# Reshaping a nanobody against a Kovacikia minuta glycosyltransferase

A phenylalanine on a helix was the landmark of this site on a glycosyltransferase family A protein from Kovacikia minuta. Glutamines lay along the same helix, followed by a loop aspartate and a short strand. The binder was a 125-residue nanobody. All structures and outcomes described here came from computation, and none was measured in an experiment.

Target sequence: MPKSVPSPISLIVTVYNRAAYLPLTLDRILAQTQPNFELLIWDDGSTDNSLQIAQSYAFTDDRIRVISAPHQGISLSLKSAIALHLLSLPRLGR

Starting nanobody: QVQLVESGGGSVQAGGSLRLSCVASGDISSLLYAGWFRQAPGKEREGVAALEVRDGTTYYADSVKGRFTVSLDNAKNTVYLQMNSLKPEDTALYYCAAKRPGFYTSLSASGMDYWGQGTQVTVSA

Folding the sequences together gives this model.
């Protein structure tokens, strides 16, 4: 059954070896008053606890998705995350 | 494919304990995550406790830390949830869930590949 769904705000966070700072960023995003968002956390092959931290947030908040990828650097990670997001968007009005 | 069957739910007074079991029909050692979610009436499904099958790293909702323990018995293909010091707000339908390895590795409810039918836990004041 089709339904009118407001478009969520799409947020992308790329992370590489930033376990000490990732909770601050995520807590700020979650504290925003706009509840209708999707958050993609792209872990760029971290070797610290960054991935585990991202997963702990996703575990209790279904708006958060996590990708674990081999390290490729922030520019390519951001491009990959944006491309993946665009491919997953539903087609509107056809 | 993997089937998950929960057991151990029931009614208990506040302060009591229950142990939930989730038996998998397939080899649980081939999974990435296994764990427990719950849904109370009128609320969204939320994560309770989960673990990484490979290395045993555990994840807990803040509301259950120190009271609940998730564990895995590979030989029995079973994931357990030990629930101690139960509170009325723990009342919910508890689901076992699991995630296959893959590109999308999200530990969220929407990221899980396999779900049990759920077992009811009711905690009275």
């Amino acid at each position: 059954m089709p339904k009118s769904v407001p478009s969520p705000i799409s947020l992308i966070v790329t992370v590489y070896n930033r376990a000490a700072y990732l909770p601050l960023t995520l807590d700020r995003i979650l504290a925003q008053t706009q509840p209708n968002f999707e958050l993609l956390i792209w872990d760029d092959g971290s070797t610290d606890n960054s991935l585990q931290i991202a997963q702990s947030y996703a575990f209790t908040d279904d708006r958060i998705r996590v990708i674990s990828a081999p390290h490729q650097g922030i520019s390519l990670s951001l491009k990959s995350a944006i491309a993946l997001h665009l491919l997953s968007l539903p087609r509107l009005g056809r | 494919q993997v089937q998950l069957v929960e057991s151990g739910g029931g009614s208990v007074q506040a302060g009591g304990s229950l142990r939930l079991s989730c038996v998998a029909s397939g080899d649980i050692s081939s999974l990435l995550y296994a764990g427990w979610f719950r849904q109370a009436p009128g609320k969204e499904r939320e994560g309770v406790a989960a673990l990484e099958v490979r290395d045993g790293t555990t994840y807990y909702a803040d509301s259950v830390k120190g009271r609940f323990t998730v564990s895995l018995d590979n030989a029995k293909n079973t994931v357990y949830l030990q629930m101690n010091s139960l509170k009325p707000e723990d009342t919910a339908l508890y689901y076992c869930a699991a995630k296959r390895p893959g590109f999308y590795t999200s530990l969220s409810a929407s990221g899980m590949d396999y779900w049990g039918q759920g077992t009811q836990v009711t905690v009275s004041a």

Residues are numbered sequentially along each chain, without an antibody numbering scheme. At the start, the nanobody's Phe37, Ala50, Tyr59 and Leu107 surrounded the target's Phe59. Its Tyr33 and Thr105 hydrogen bonded to target Gln55, and its CDR3 loop reached target Asp62 and Ile67. Each round mutated the nanobody and was compared with the working design, the best one so far.

## Round 1: tyrosine 59 to methionine, serine 106 to asparagine

Together these mutations were predicted to be strongly deleterious. In CDR2, Tyr59 had lain along the target helix against Gln52, Gln55, Ser56 and Phe59, while Ser106 in CDR3 only grazed the target. The variant could not be placed reliably. Losing a broad aromatic ring was a plausible cause, but the asparagine may also have contributed.

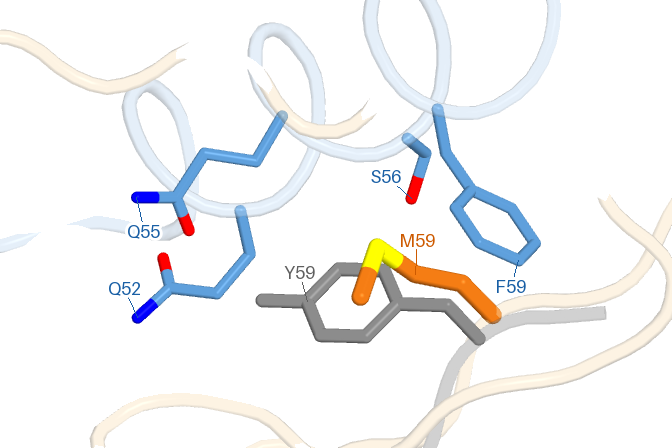
Tyrosine 59 to methionine beside target Gln52, Gln55, Ser56 and Phe59, with the old side chain gray, the new one orange and target residues blue. These views use one predicted model apiece and draw its polar contacts as dashes; the description keeps to bonds found in a majority of the models.

## Round 2: leucine 107 to proline, alanine 109 to isoleucine

This CDR3 pair was predicted to be beneficial and entered the working design. Proline, which has no backbone NH, lost leucine's hydrogen bond to target Gln55 but still rested against Gln55 and Phe59. Ile109 traded a backbone hydrogen bond to target Asp62 for packing against it. Nearby, Thr105 gained hydrogen bonds to the backbone of target Val66, and Phe103 shifted from target Trp42 to Leu84. Proline may have stiffened the loop in a useful shape, though neither mutation was tested alone.

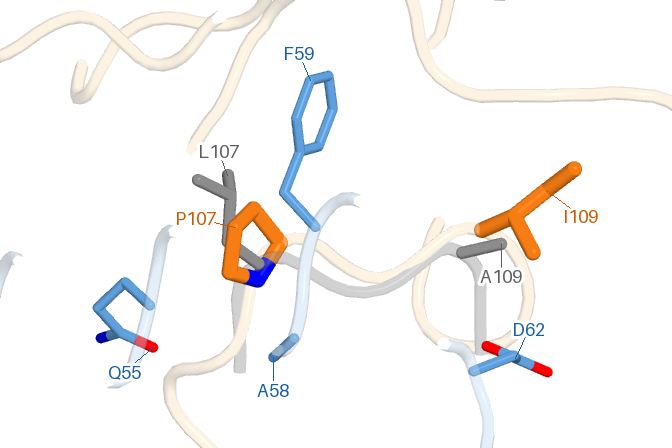
Leucine 107 to proline and alanine 109 to isoleucine, with target Gln55, Ala58, Phe59 and Asp62.

## Round 3: threonine 105 to glutamate, proline 107 to leucine

The prediction for this pair was deleterious. Glu105 kept the backbone hydrogen bonds to target Gln55 and Val66 but lost those made by threonine's hydroxyl. Leu107 formed backbone hydrogen bonds to target Gln55 and Phe59, while Tyr104 and Ser106 lost their packing on target Arg65 and Val66, respectively. A looser fit along the strand may have outweighed the gains on the helix.

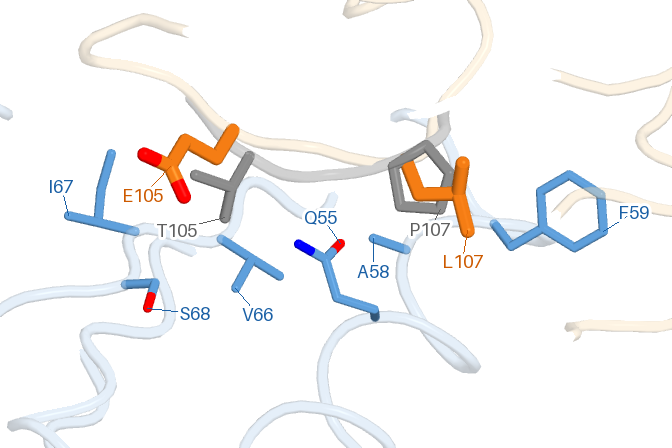
Threonine 105 to glutamate and proline 107 to leucine, with target Gln55, Phe59, Val66 and Ile67.

## Round 4: serine 106 to arginine, serine 110 to glutamate

Replacing both serines was predicted to be severely deleterious. Ser106 had nestled against target Arg65 and Val66, hydrogen bonding to the latter's backbone, and Ser110 had bonded to target Asp62 through backbone and side chain. No dependable complex emerged. Each new side chain was longer and could have met a like charge, arginine near Arg65 and glutamate near Asp62.

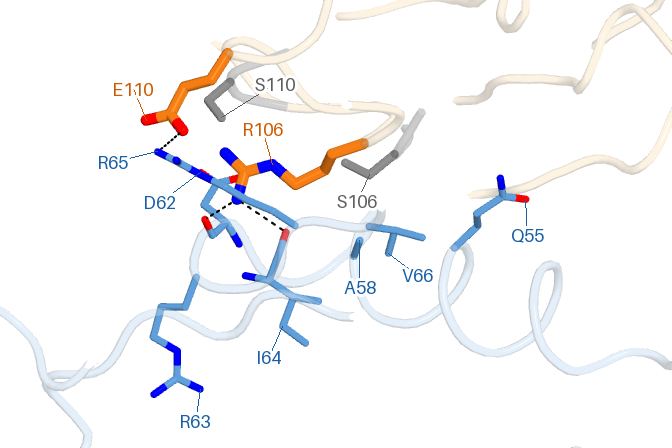
Serine 106 to arginine and serine 110 to glutamate, with target Asp62, Arg65 and Val66.

## Round 5: serine 108 to asparagine

This mutation was predicted to be neutral and was not kept. Serine had simply touched target Asp62. Asparagine also packed against target Ala58 and hydrogen bonded to the backbones of Ala58 and Ile64. However, the neighbouring Ser106 stopped packing against target Arg65 and Val66, so gains and losses may have cancelled.

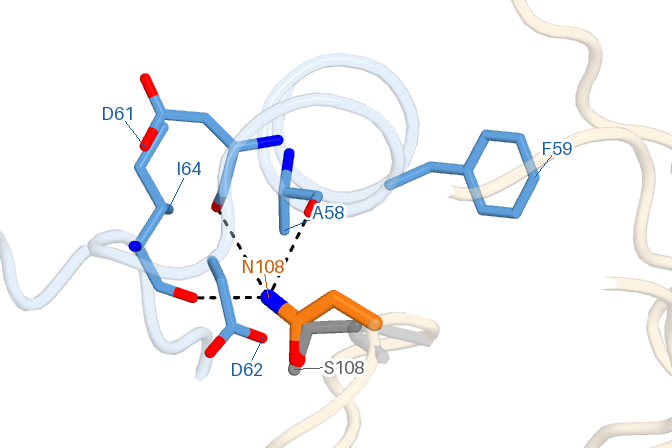
Serine 108 to asparagine, with target Ala58, Asp62 and Ile64.

## Round 6: tyrosine 104 to histidine, isoleucine 109 to alanine

A strongly deleterious effect was predicted for this combination. Tyr104 in CDR3 had covered target Leu40, Arg65 and Ile67, and Ile109 had leaned on Asp62. With both side chains smaller, the binding mode became uncertain. Alanine had been tolerated in the starting design, which made histidine the likelier cause.

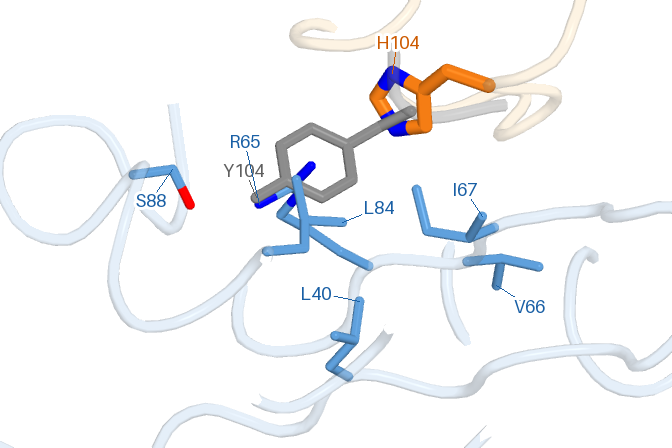
Tyrosine 104 to histidine, with target Leu40, Arg65, Ile67 and Leu84.

## Round 7: phenylalanine 103 to tyrosine, serine 106 to tyrosine

The added tyrosines were predicted to be highly deleterious. Phe103 in CDR3 had touched target Leu84, and Ser106 had sat close to the backbone of target Val66. The variant had no trustworthy placement. A ring at 106 may have crowded the strand, or a hydroxyl at 103 may have suited its nonpolar neighbour poorly.

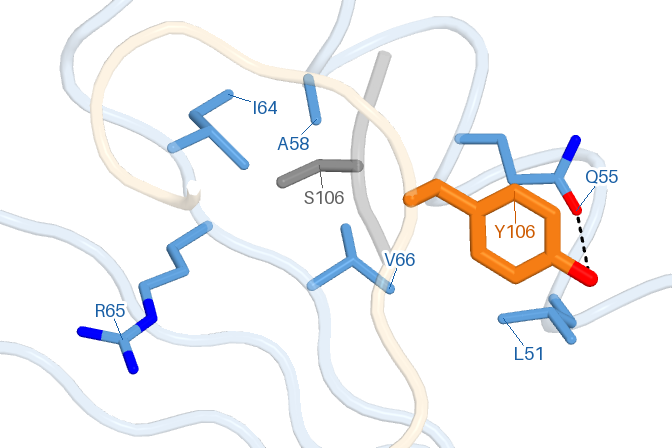
Serine 106 to tyrosine, with target Gln55, Arg65 and Val66.

## Round 8: tyrosine 104 to histidine

Even alone, this mutation was predicted to be strongly deleterious, enough to account for round 6. No reliable complex was obtained. Histidine is smaller and more polar than tyrosine, and probably could not cover the nonpolar surface formed by target Leu40, Ile67 and the stem of Arg65.

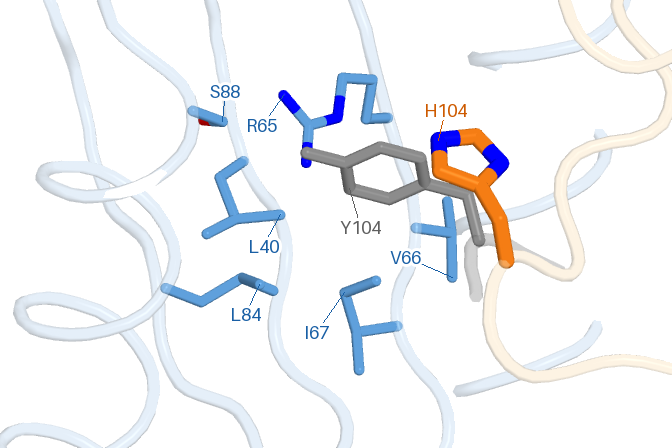
Tyrosine 104 to histidine, with target Leu40, Arg65 and Ile67.

## Round 9: tyrosine 33 to alanine, tyrosine 104 to serine

Removing both rings was predicted to be severely deleterious. Tyr33 in CDR1 had hydrogen bonded to target Gln55, which alanine's side chain cannot do, and serine offered little to replace Tyr104 over target Leu40 and Ile67. The nanobody found no convincing position. Given round 8, the change at 104 could have sufficed, leaving the importance of Tyr33 unresolved.

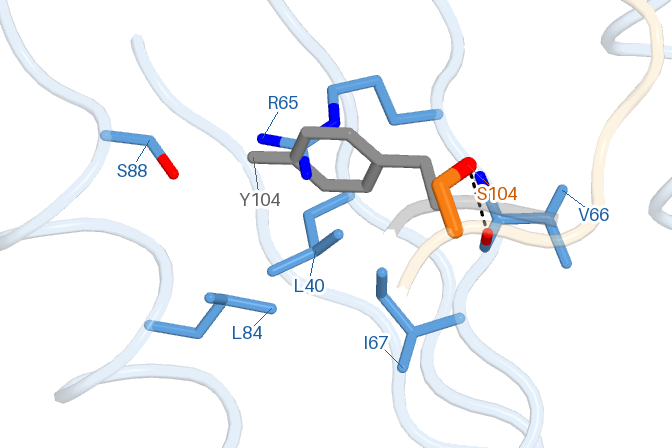
Tyrosine 104 to serine, with target Leu40, Arg65 and Ile67.

## Round 10: serine 106 to tyrosine, serine 110 to tyrosine

These mutations, too, were predicted to be highly deleterious. The serines had made short-range hydrogen bonds, Ser106 to target Val66 and Ser110 to Asp62. Tyrosine retains a hydroxyl but holds it much farther from the backbone. Crowding was a reasonable guess, although the modelled complex was too uncertain to show it.

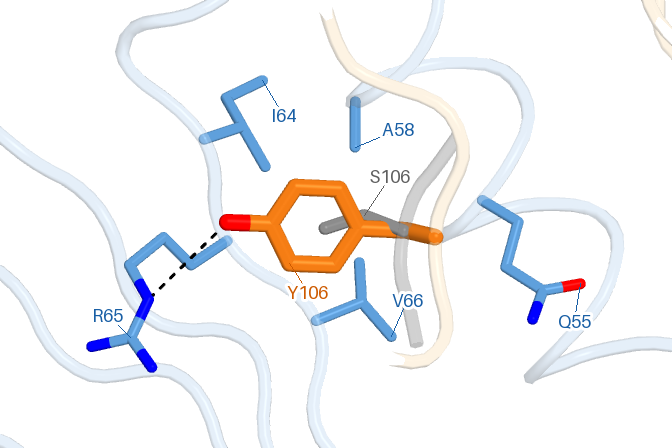
Serine 106 to tyrosine, with target Ala58, Arg65 and Val66.

## Round 11: tyrosine 104 to serine, serine 106 to aspartate

The predicted effect was strongly deleterious. The pair removed the ring covering target Leu40, Arg65 and Ile67 and put a carboxylate where serine had bonded to the backbone of target Val66. Aspartate might in principle have paired with Arg65, but no credible complex formed, and its effect could not be separated from the loss of tyrosine.

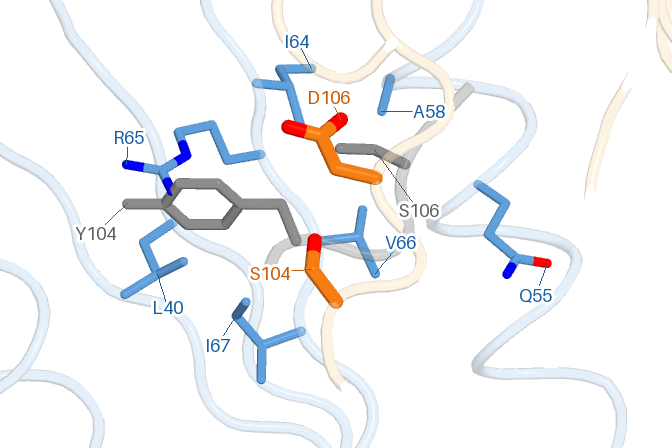
Tyrosine 104 to serine and serine 106 to aspartate, with target Leu40, Arg65, Val66 and Ile67.

## Round 12: serine 108 to leucine

This single change was predicted to be severely deleterious. Ser108 had sat against target Asp62, and the leucine variant could not be positioned with confidence. Since the similarly sized asparagine had been tolerated, polarity probably mattered here: leucine cannot hydrogen bond through its side chain to the aspartate or the nearby target backbone.

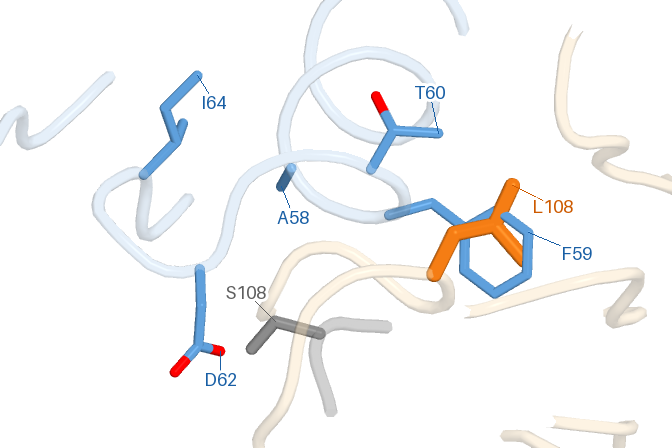
Serine 108 to leucine, laid onto the earlier design's pose, with target Ala58, Asp62 and Ile64.

## Round 13: phenylalanine 103 to isoleucine

Isoleucine was predicted to be beneficial and joined the working design. It packed against target Leu84 just as phenylalanine had, so its own contacts did not explain the gain. Ser106 acquired a backbone hydrogen bond to target Gln55, suggesting that the smaller, branched side chain let the loop settle differently.

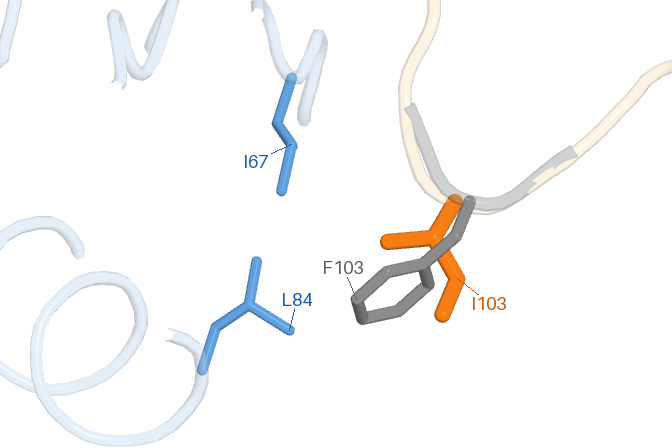
Phenylalanine 103 to isoleucine, with target Ile67 and Leu84.

## Round 14: tyrosine 104 to leucine, serine 110 to lysine

This pair was predicted to be strongly deleterious. Leu104 still touched target Arg65 and Ile67 but lost tyrosine's reach to Leu40 and Leu84 and its hydrogen bond to Arg65. Lys110 lay against target Asp62 without serine's hydrogen bonds and brought a positive charge close to Arg65. Ser106 also lost its bond to target Gln55. Reduced coverage and charge repulsion may both have counted.

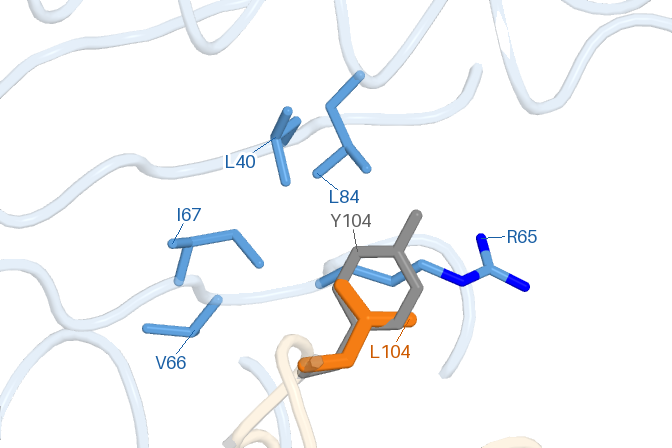
Tyrosine 104 to leucine, with target Leu40, Arg65, Ile67 and Leu84.

## Round 15: proline 107 to alanine

Alanine here was predicted to be deleterious. Proline had packed against target Gln55 and Phe59, whereas alanine only brushed Phe59, and Ser106 lost its backbone hydrogen bond to Gln55. The proline ring probably supplied both contact surface and a restraint on the loop.

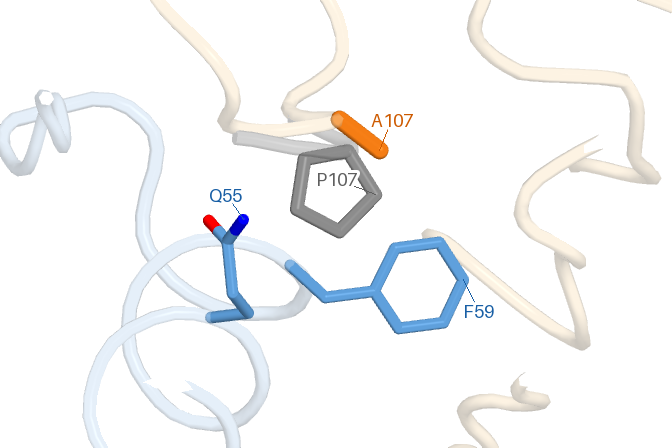
Proline 107 to alanine, with target Gln55 and Phe59.

## Round 16: serine 108 to asparagine, methionine 112 to phenylalanine

The prediction for these CDR3 mutations was beneficial, and both were carried forward. Where serine had touched only target Asp62, Asn108 hydrogen bonded to it and also packed against Ala58 and Arg65. Nanobody Tyr59 gained packing on target Gln52 and a hydrogen bond to Gln55, while Thr105 lost its backbone bond to Gln55. Neither residue at 112 made lasting contact with the target. Asparagine alone had been neutral in an earlier design, so the gain may have depended on Ile103 or on Phe112 supporting the loop.

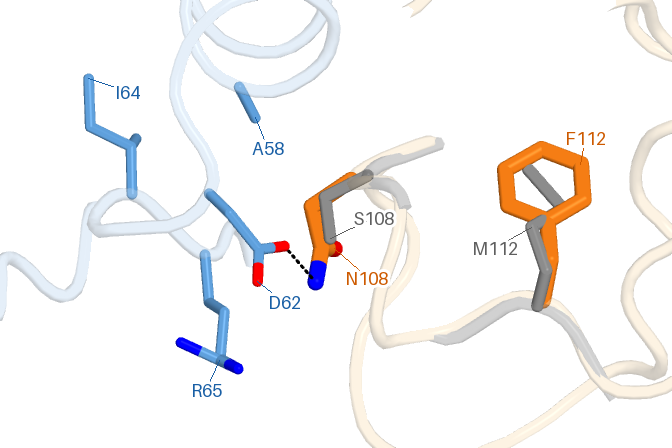
Serine 108 to asparagine and methionine 112 to phenylalanine, with target Ala58, Asp62, Ile64 and Arg65.

## Round 17: threonine 57 to asparagine, proline 107 to leucine

Together these were predicted to be strongly deleterious. In CDR2, Asn57 largely lost threonine's contact with target Gln52. Leu107 kept the packing on target Gln55 and Phe59, and it and Thr105 regained backbone bonds to Gln55, while Asn108 bonded to the backbone of target Ile64. However, Tyr59 lost its bond to Gln55, and Thr105 and Ser106 stopped packing on target Ser68 and Val66, respectively. As in round 3, leucine accompanied looser strand packing, though it was never isolated.

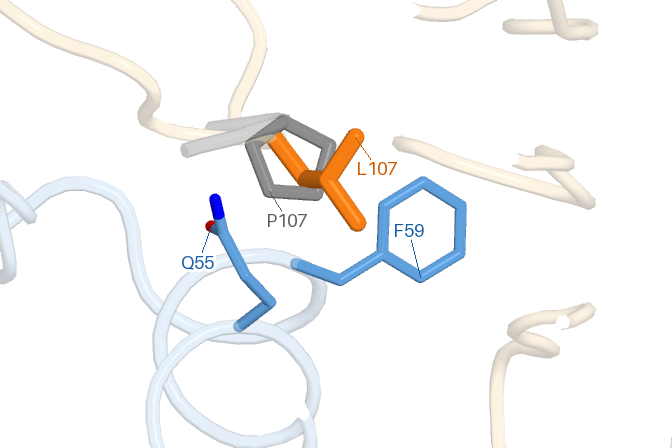
Proline 107 to leucine, with target Gln55 and Phe59.

## The resulting design

The best design came from round 16 and carried Ile103, Pro107, Asn108, Ile109 and Phe112. It was predicted to be far better than the start, with moderate confidence in its interface.

Final nanobody: QVQLVESGGGSVQAGGSLRLSCVASGDISSLLYAGWFRQAPGKEREGVAALEVRDGTTYYADSVKGRFTVSLDNAKNTVYLQMNSLKPEDTALYYCAAKRPGIYTSPNISGFDYWGQGTQVTVSA

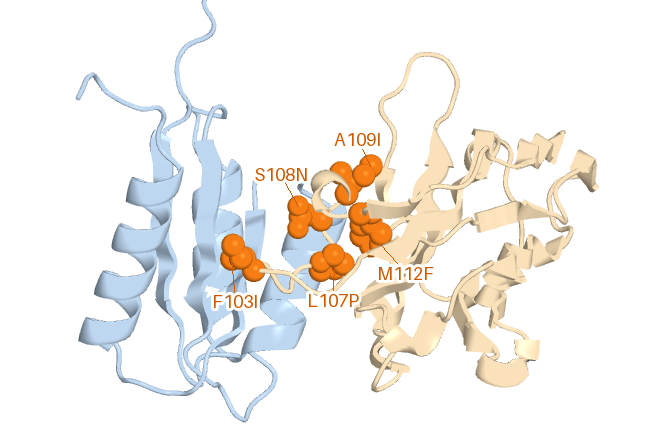
The whole final complex, with the target pale blue, the nanobody pale orange and side chains that differ from the start as orange spheres.

## What the predictions favored for this target

On the helix, target Phe59 was enclosed by nanobody Phe37, Ala50, Tyr59 and Pro107, and target Gln55 hydrogen bonded to nanobody Tyr33, Glu52, Tyr59 and Thr105. The predictions favored proline at 107 over alanine and, less certainly, over leucine.

Along the strand, they favored a large aromatic at nanobody position 104 to cover target Leu40, Arg65 and Ile67. Every variant with histidine, serine or leucine there fared far worse. Small hydroxyl side chains at 105 and 106 suited the approach to the target's Val66 backbone, and isoleucine was preferred to phenylalanine at 103.

Around target Asp62, the favored arrangement was a compact polar residue at nanobody position 108, isoleucine at 109 and serine at 110, which also hydrogen bonded to target Arg65 in the final design. The predictions argued against leucine at 108 and against bulky or charged residues at 106 and 110, although those serines were only ever replaced alongside another mutation.